Minibinder design against a bacterial VOC domain-containing protein

The target was a bacterial VOC domain-containing protein.

Target sequence: MPPETPPPAGWPRLSSSVFYANASQAIAWLVDAFGFEVAIQVMSPDGSRVLHSQLLYGEAMIMVGEGGAEREPKFGIPCRSPLAVGGANTQCLMLFVDDVEAHCAQARAAGAIILAEPELHDYGPEYWADRSYGAQDPDGHMWWFTQRVRDPA

Starting binder: KYYLHVYVNGKPVLVVEIEKDDNGRLDYKIDVNLKDDGDKYIADITVTDKDGNETTDDITVDDEDVDVMPEVEEVDN

Predicted structure:
């Protein structure tokens, strides 16, 4: 049964947790490179760890957490950065952006590895056209960014 | 008008008037910094609005597993 009650204002129905070897450094990088904005950041008493965070991109939200190999797993289940698991990804996130060429240029300038250059995918006049690129962040997470460049007729 | 209610572990801590930015999004940032207080912690909560104004309060919490929950209230004119 599909949900009928909307989530609270400002909350998406789904959000993702993304784990980094150094969450503080990753948060700063995501703001600079991908245009996220920090909504919540909870720091440990000595300021060395991010205990919780929420980053926004329009209506989208991610949580960035500590995923270094040395971190004690919550509930006995490790949540790790790709750096701690041989570069493996268990999720790949996609965001819609307003200007995918500009977004890609900024991500590249900030040090992202561009895995796929911005490319047009036109599904025909009854459908739509998207321009998308793929990037890898410094921890090795894979991201896709998409711009809807033409709506259906 | 919009009001941001910040709850920590289910207890109300702050209420701050917030505004939408130029893109129609609610614009705020919540920073929580824990401080050791013996067997407990003091959670310092700072809300920064779109203009950079800061509102701060604190609450005692038992451990580092702090649940921070924002809730936005819209009030009609």

All structures and outcomes here were computational predictions, with nothing measured at the bench.

Step 1. Binder Val32 went to Thr and Lys35 to Arg. Val32 had packed against target Val42 and made backbone hydrogen bonds with target Gln41 and Met43; Lys35 had no lasting contact. The predicted loss was large. The variant could not be placed reliably, perhaps because a hydroxyl suited the greasy Val42 site poorly.

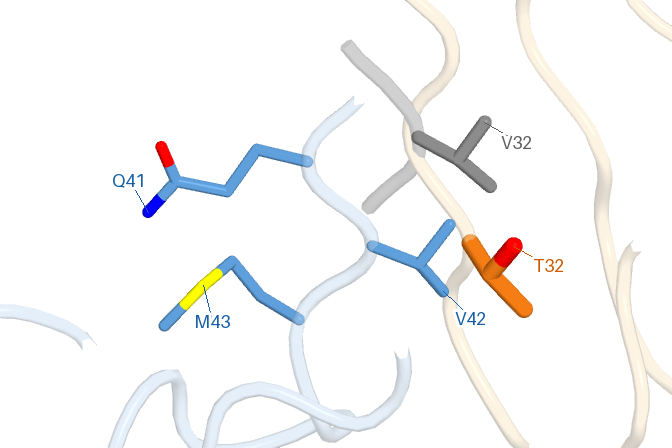
Val32 to Thr near target Gln41, Val42 and Met43, with the old side chain gray, the new one orange and target residues blue. Throughout, dashed lines are the polar contacts of just the one model drawn; the description keeps to bonds found in a majority of the models.

Step 2. The binder took Asp31 to Ile and Asn33 to Gln, where the old residues had grazed target Gln41 and Met43, respectively. A predicted gain made this the running best. Ile31 brushed target Val38 and Gln41, while Gln33 hydrogen-bonded to the target's Ser44 backbone, plausibly through its longer reach. Binder Arg25 gained a salt bridge with target Glu59, though two contacts elsewhere lapsed.

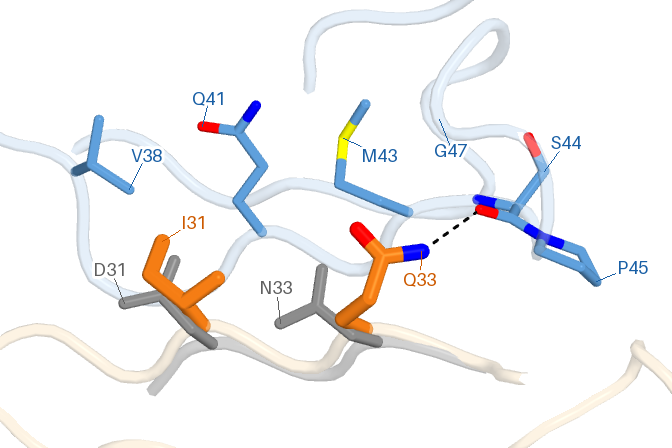
Asn33 to Gln and Asp31 to Ile near target Val38, Gln41, Met43 and Ser44.

Step 3. Binder Ile31 went to Met, Val32 to Tyr and Leu34 to Pro. Besides the first two residues' contacts, this involved Leu34's packing on target Pro45 and Leu51 and its backbone bond to target Met43. A large predicted loss followed, with no dependable binding mode. Proline lacks a backbone NH for strand pairing, and tyrosine may have crowded target Val42.

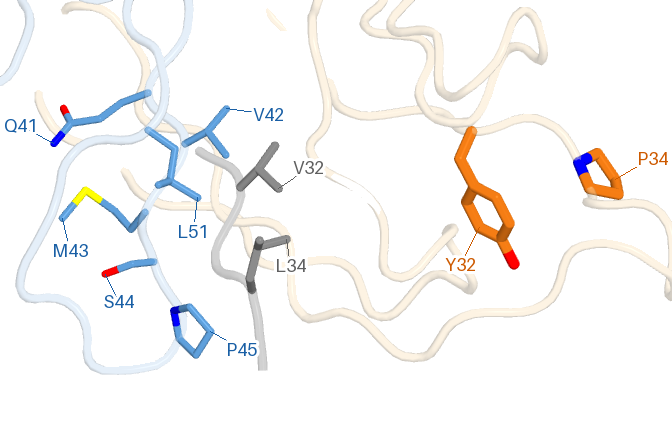
Leu34 to Pro and Val32 to Tyr, overlaid on the earlier pose, near target Val42, Met43, Pro45 and Leu51.

Step 4. The binder substitutions were Gln33 to Met, Val68 to Met and Pro70 to Tyr. Gln33 had bonded to target Ser44, the other two had rested on target Ile40, and Pro70 also on Trp11. The predicted loss was steep. Met33 traded its hydrogen bond for packing on target Met43. Met68 kept Ile40, but Tyr70 left it and bonded to target Gln54. Either trade may have hurt.

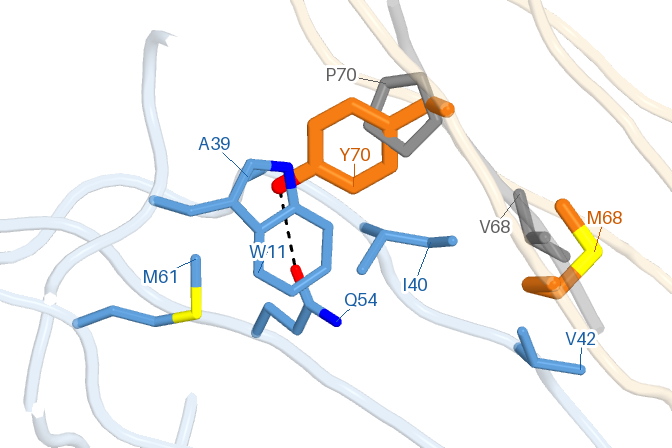
Pro70 to Tyr and Val68 to Met near target Trp11, Ile40 and Gln54.

Step 5. Binder Asp27, close to the like-charged target Glu37, went to His, and Tyr28, which skimmed target Val38 and Ala39, to Glu. The prediction was essentially unchanged, and the running best stood. His27 hydrogen-bonded to Glu37 and Glu28 kept the light contacts, but losing binder Arg25's salt bridge may have offset any benefit.

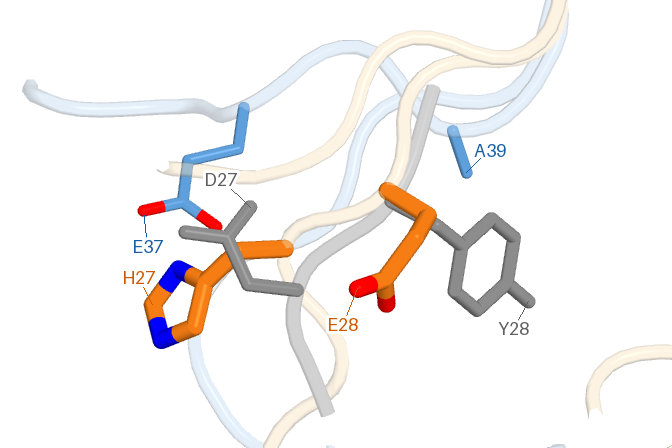
Asp27 to His and Tyr28 to Glu near target Glu37 and Ala39.

Step 6. Binder Asp21 went to Asn, Asp27 to Gly and Ile30 to Val. Both aspartates had lain near target Glu37; Ile30 had packed on target Ile40 and paired its backbone with Ala39 and Gln41. The predicted result was level, so nothing was kept. Val30 preserved those contacts and the repulsions disappeared, but so, again, did binder Arg25's salt bridge.

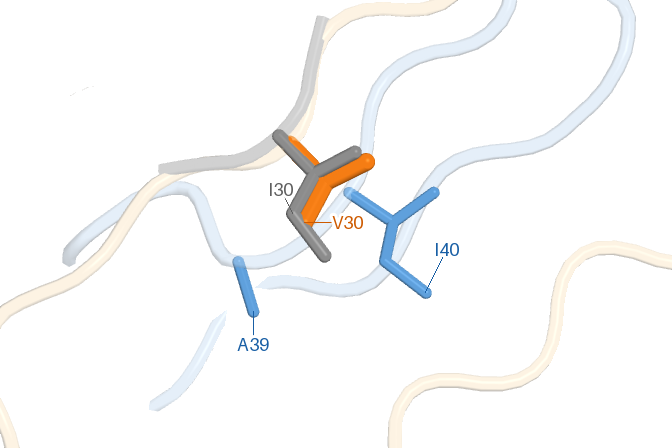
Ile30 to Val beside target Ala39 and Ile40.

Step 7. The binder took Arg25 to Lys, Gln33 to His and Pro70 to Ile. Arg25 had engaged target Gly58 and Glu59, Gln33 target Ser44, and Pro70 target Trp11 and Ile40. This brought a large predicted loss. His33 kept the Ser44 bond, so likelier causes were Lys25 switching to target Glu37 and Ile70 holding Trp11 without Ile40.

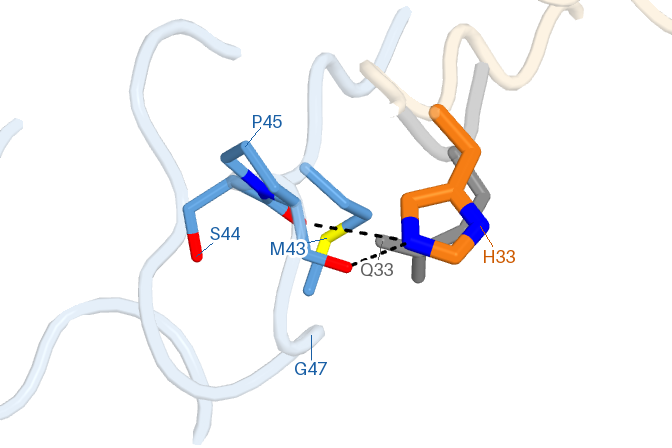
Gln33 to His near target Met43, Ser44 and Pro45.

Step 8. Binder Arg25 went to His, Ile31 to Leu and Pro70 to Trp, altering contacts with target Gly58 and Glu59, Val38 and Gln41, and Trp11 and Ile40, respectively. The predicted loss was again large. Leu31 packed on Gln41, and Trp70 kept both partners while adding target Gly10 and Gln54. His25 lost the salt bridge, which may have outweighed these additions, as might losing proline's rigidity.

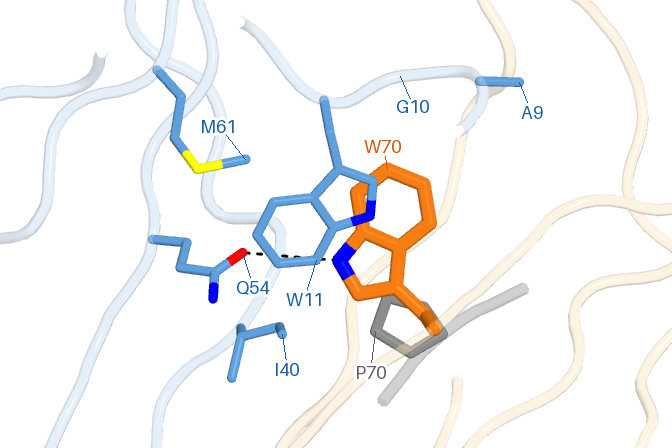
Pro70 to Trp near target Gly10, Trp11, Ile40 and Gln54.

Step 9. Binder Ile30 went to Phe and Val68 to Gln; both had leaned on target Ile40. The pair produced a heavy predicted loss and no trustworthy placement. A bulky ring and a polar amide were probably poor partners for that aliphatic patch.

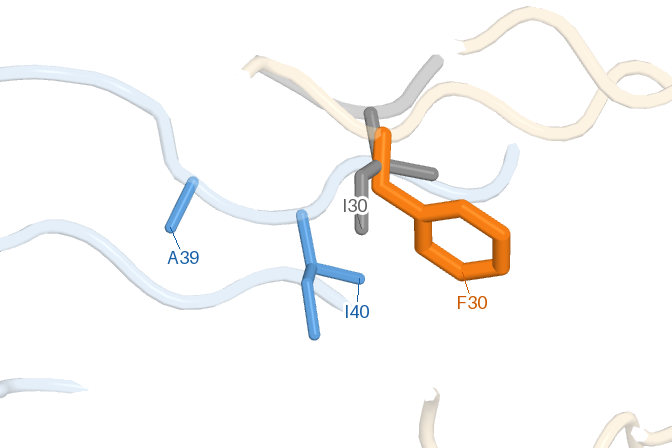
Ile30 to Phe beside target Ala39 and Ile40.

Step 10. Binder Gln33, bonded to target Ser44, went to Asp, and Glu64, which salt-bridged target Arg49 and touched Leu51, to Met. A predicted loss resulted. Asp33 only grazed target Met43, and Met64 packed on target Pro45 and Leu51. Nonpolar contact apparently could not replace the polar links, with binder Arg25's bridge also gone.

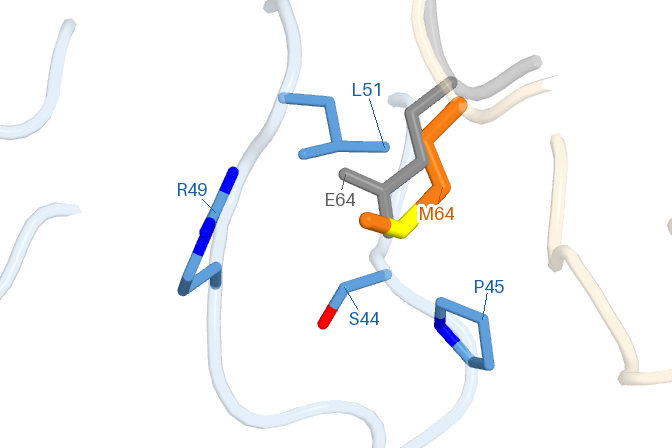
Glu64 to Met near target Pro45, Arg49 and Leu51.

Step 11. Binder Leu34 went to Phe and Glu64 to Ala. Both had touched target Leu51, alongside their respective bonds to target Met43 and Arg49. The predicted loss was severe. Phe34 packed on target Val42, Met43 and Pro45 without the backbone bond, and Ala64 reached only Pro45. Binder Gln33 and Asp36 lost contacts too, suggesting a disturbed strand end.

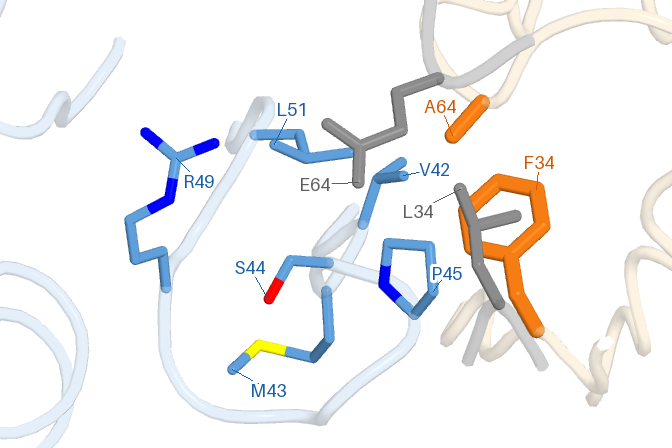
Leu34 to Phe and Glu64 to Ala near target Met43, Pro45, Arg49 and Leu51.

Step 12. The binder took Ile30 to Leu, Tyr41 to Trp and Met69 to Ala, at residues that had contacted target Ile40, Pro45 and, faintly, Trp11. A large predicted loss ensued. Leu30 and Trp41 kept their contacts, Ala69 had none, and binder Val68 left Ile40. Leucine's different branching may have unsettled that cluster.

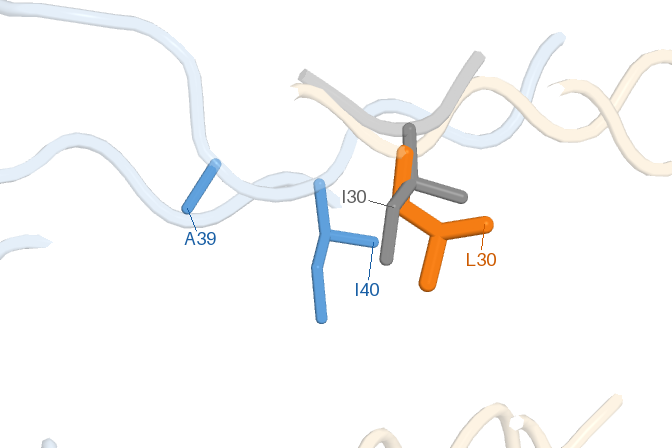
Ile30 to Leu beside target Ala39 and Ile40.

Step 13. Binder Asp27, still near target Glu37, went to His, together with Asp57 to Gly and Asp58 to Thr, both off the interface. This gave a predicted gain and became the running best. His27 replaced repulsion with a hydrogen bond to Glu37 and, unlike in step 5, binder Arg25's bridge survived. The other two made no contacts but may have contributed by shedding negative charge.

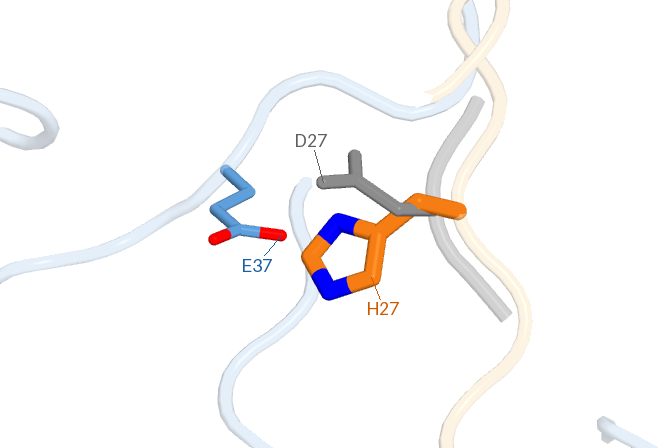
Asp27 to His beside target Glu37.

Step 14. Binder Arg25 went to Tyr, Val32 to Thr and Tyr41 to Phe; their target partners had included Glu59, Val42 and Pro45, respectively. The predicted loss was large, and the binder's position became uncertain. Thr32, shared with step 1, was a suspect, as was removing arginine's charge.

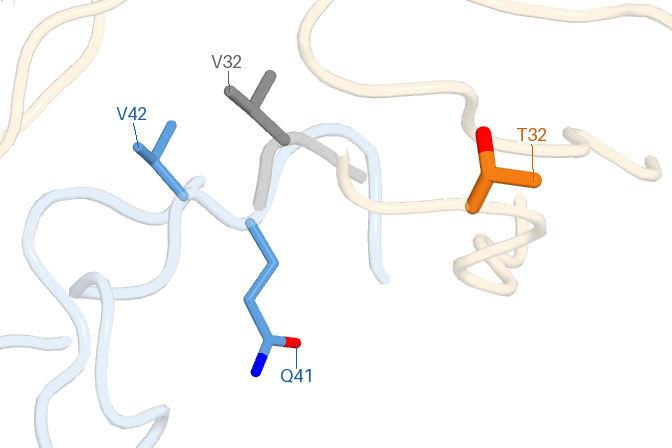
Val32 to Thr, overlaid on the earlier pose, near target Gln41 and Val42.

Step 15. The binder substitutions were Leu26 to Tyr, Tyr28 to Glu and Met69 to Gln. Leu26 had no stable contact, Tyr28 had skimmed target Val38 and Ala39, and Met69 target Trp11. All three joined the running best on a predicted gain. Only Glu28 touched the target, and lightly, so the contacts did not explain it.

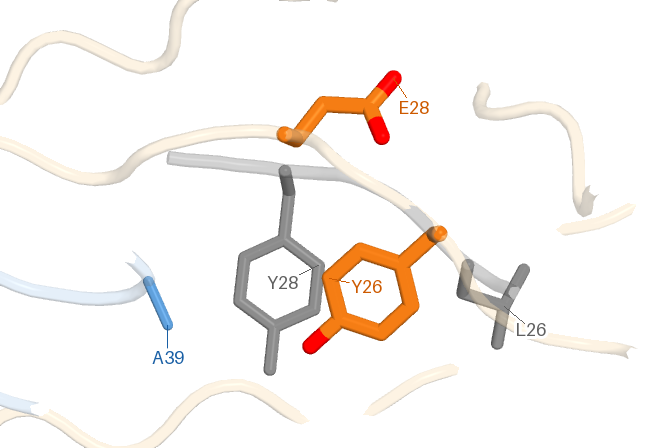
Tyr28 to Glu and Leu26 to Tyr near target Ala39.

Step 16. Binder His27 went to Lys, Gln33 to Asn and Asp62 to Glu. The first two had bonded to target Glu37 and Ser44, while Asp62 had no partner. The outcome was a large predicted loss. Lys27 salt-bridged Glu37, but the shorter Asn33 missed Ser44 and binder Arg25 left target Glu59, probably a poor exchange.

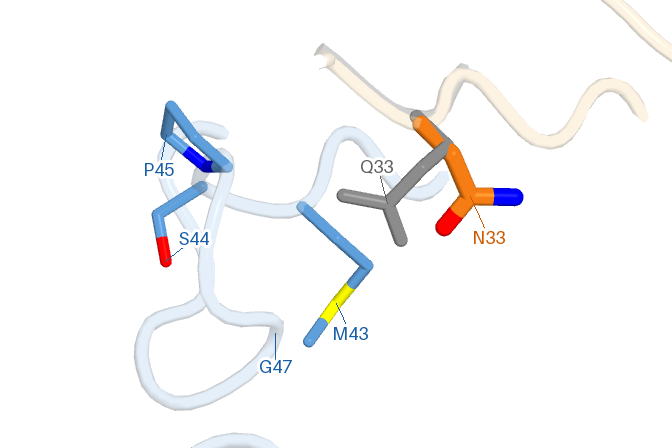
Gln33 to Asn near target Met43, Ser44 and Pro45.

Step 17. The binder took Gln33 to Asn, Leu34 to Val and Glu64 to Asp, shortening side chains that had reached target Ser44, Leu51 and Arg49, respectively. A large predicted loss came with it. All three links vanished, likely for lack of reach, although Val34 kept its backbone bond and Asp64 still touched Leu51.

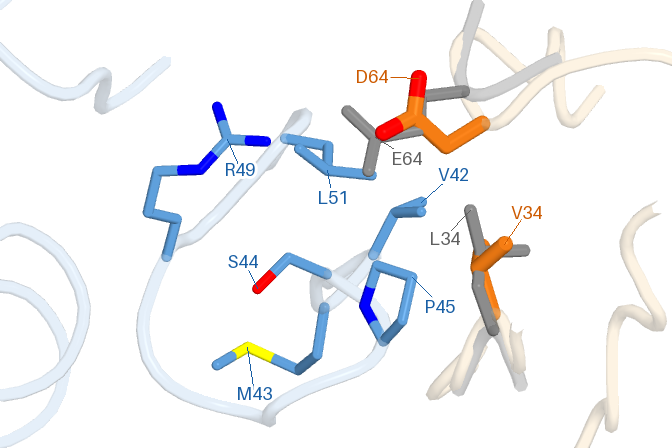
Leu34 to Val and Glu64 to Asp near target Met43, Pro45, Arg49 and Leu51.

The overall best carried the substitutions of steps 2, 13 and 15, with a large predicted gain over the start and a confidently modelled interface.

Final binder: KYYLHVYVNGKPVLVVEIEKDDNGRYHEKIIVQLKDDGDKYIADITVTDKDGNETTGTITVDDEDVDVQPEVEEVDN

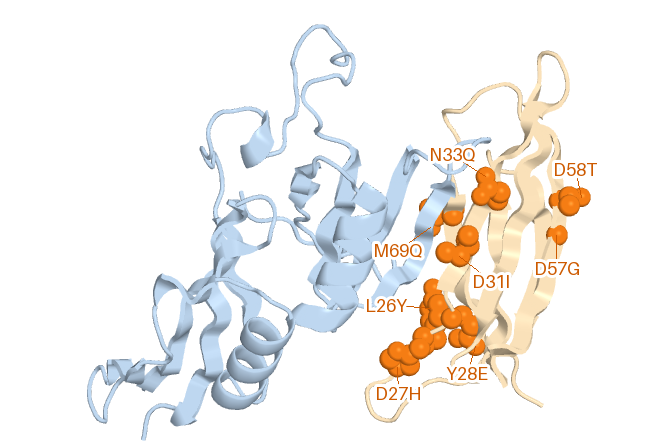
The final complex, with the target pale blue, the binder pale orange and side chains differing from the start as orange spheres.

Substitutions always came in groups, so preferences at single positions remained inferences. The predictions favored a binder strand pairing, through positions 30, 32 and 34, with the backbone of target Ala39, Gln41 and Met43. Those positions suited aliphatic side chains: Ile30 (or Val) on target Ile40, Val32 on Val42, and Leu34 on Pro45 and Leu51. Binder Val68 and Pro70 also covered Ile40, while Ile31 met target Gln41 and Tyr41 met target Pro45.

Around this core, the predictions favored polar side chains with enough reach: binder Gln33 to the target's Ser44 backbone, Glu64 to target Arg49, Arg25 to target Glu59, and His27 in place of an acid beside target Glu37. They disfavored variants with aromatics at binder 30, 32 or 34, Thr at 32, Pro at 34, shorter side chains at 33, 34 or 64, or larger ones at 68 or 70.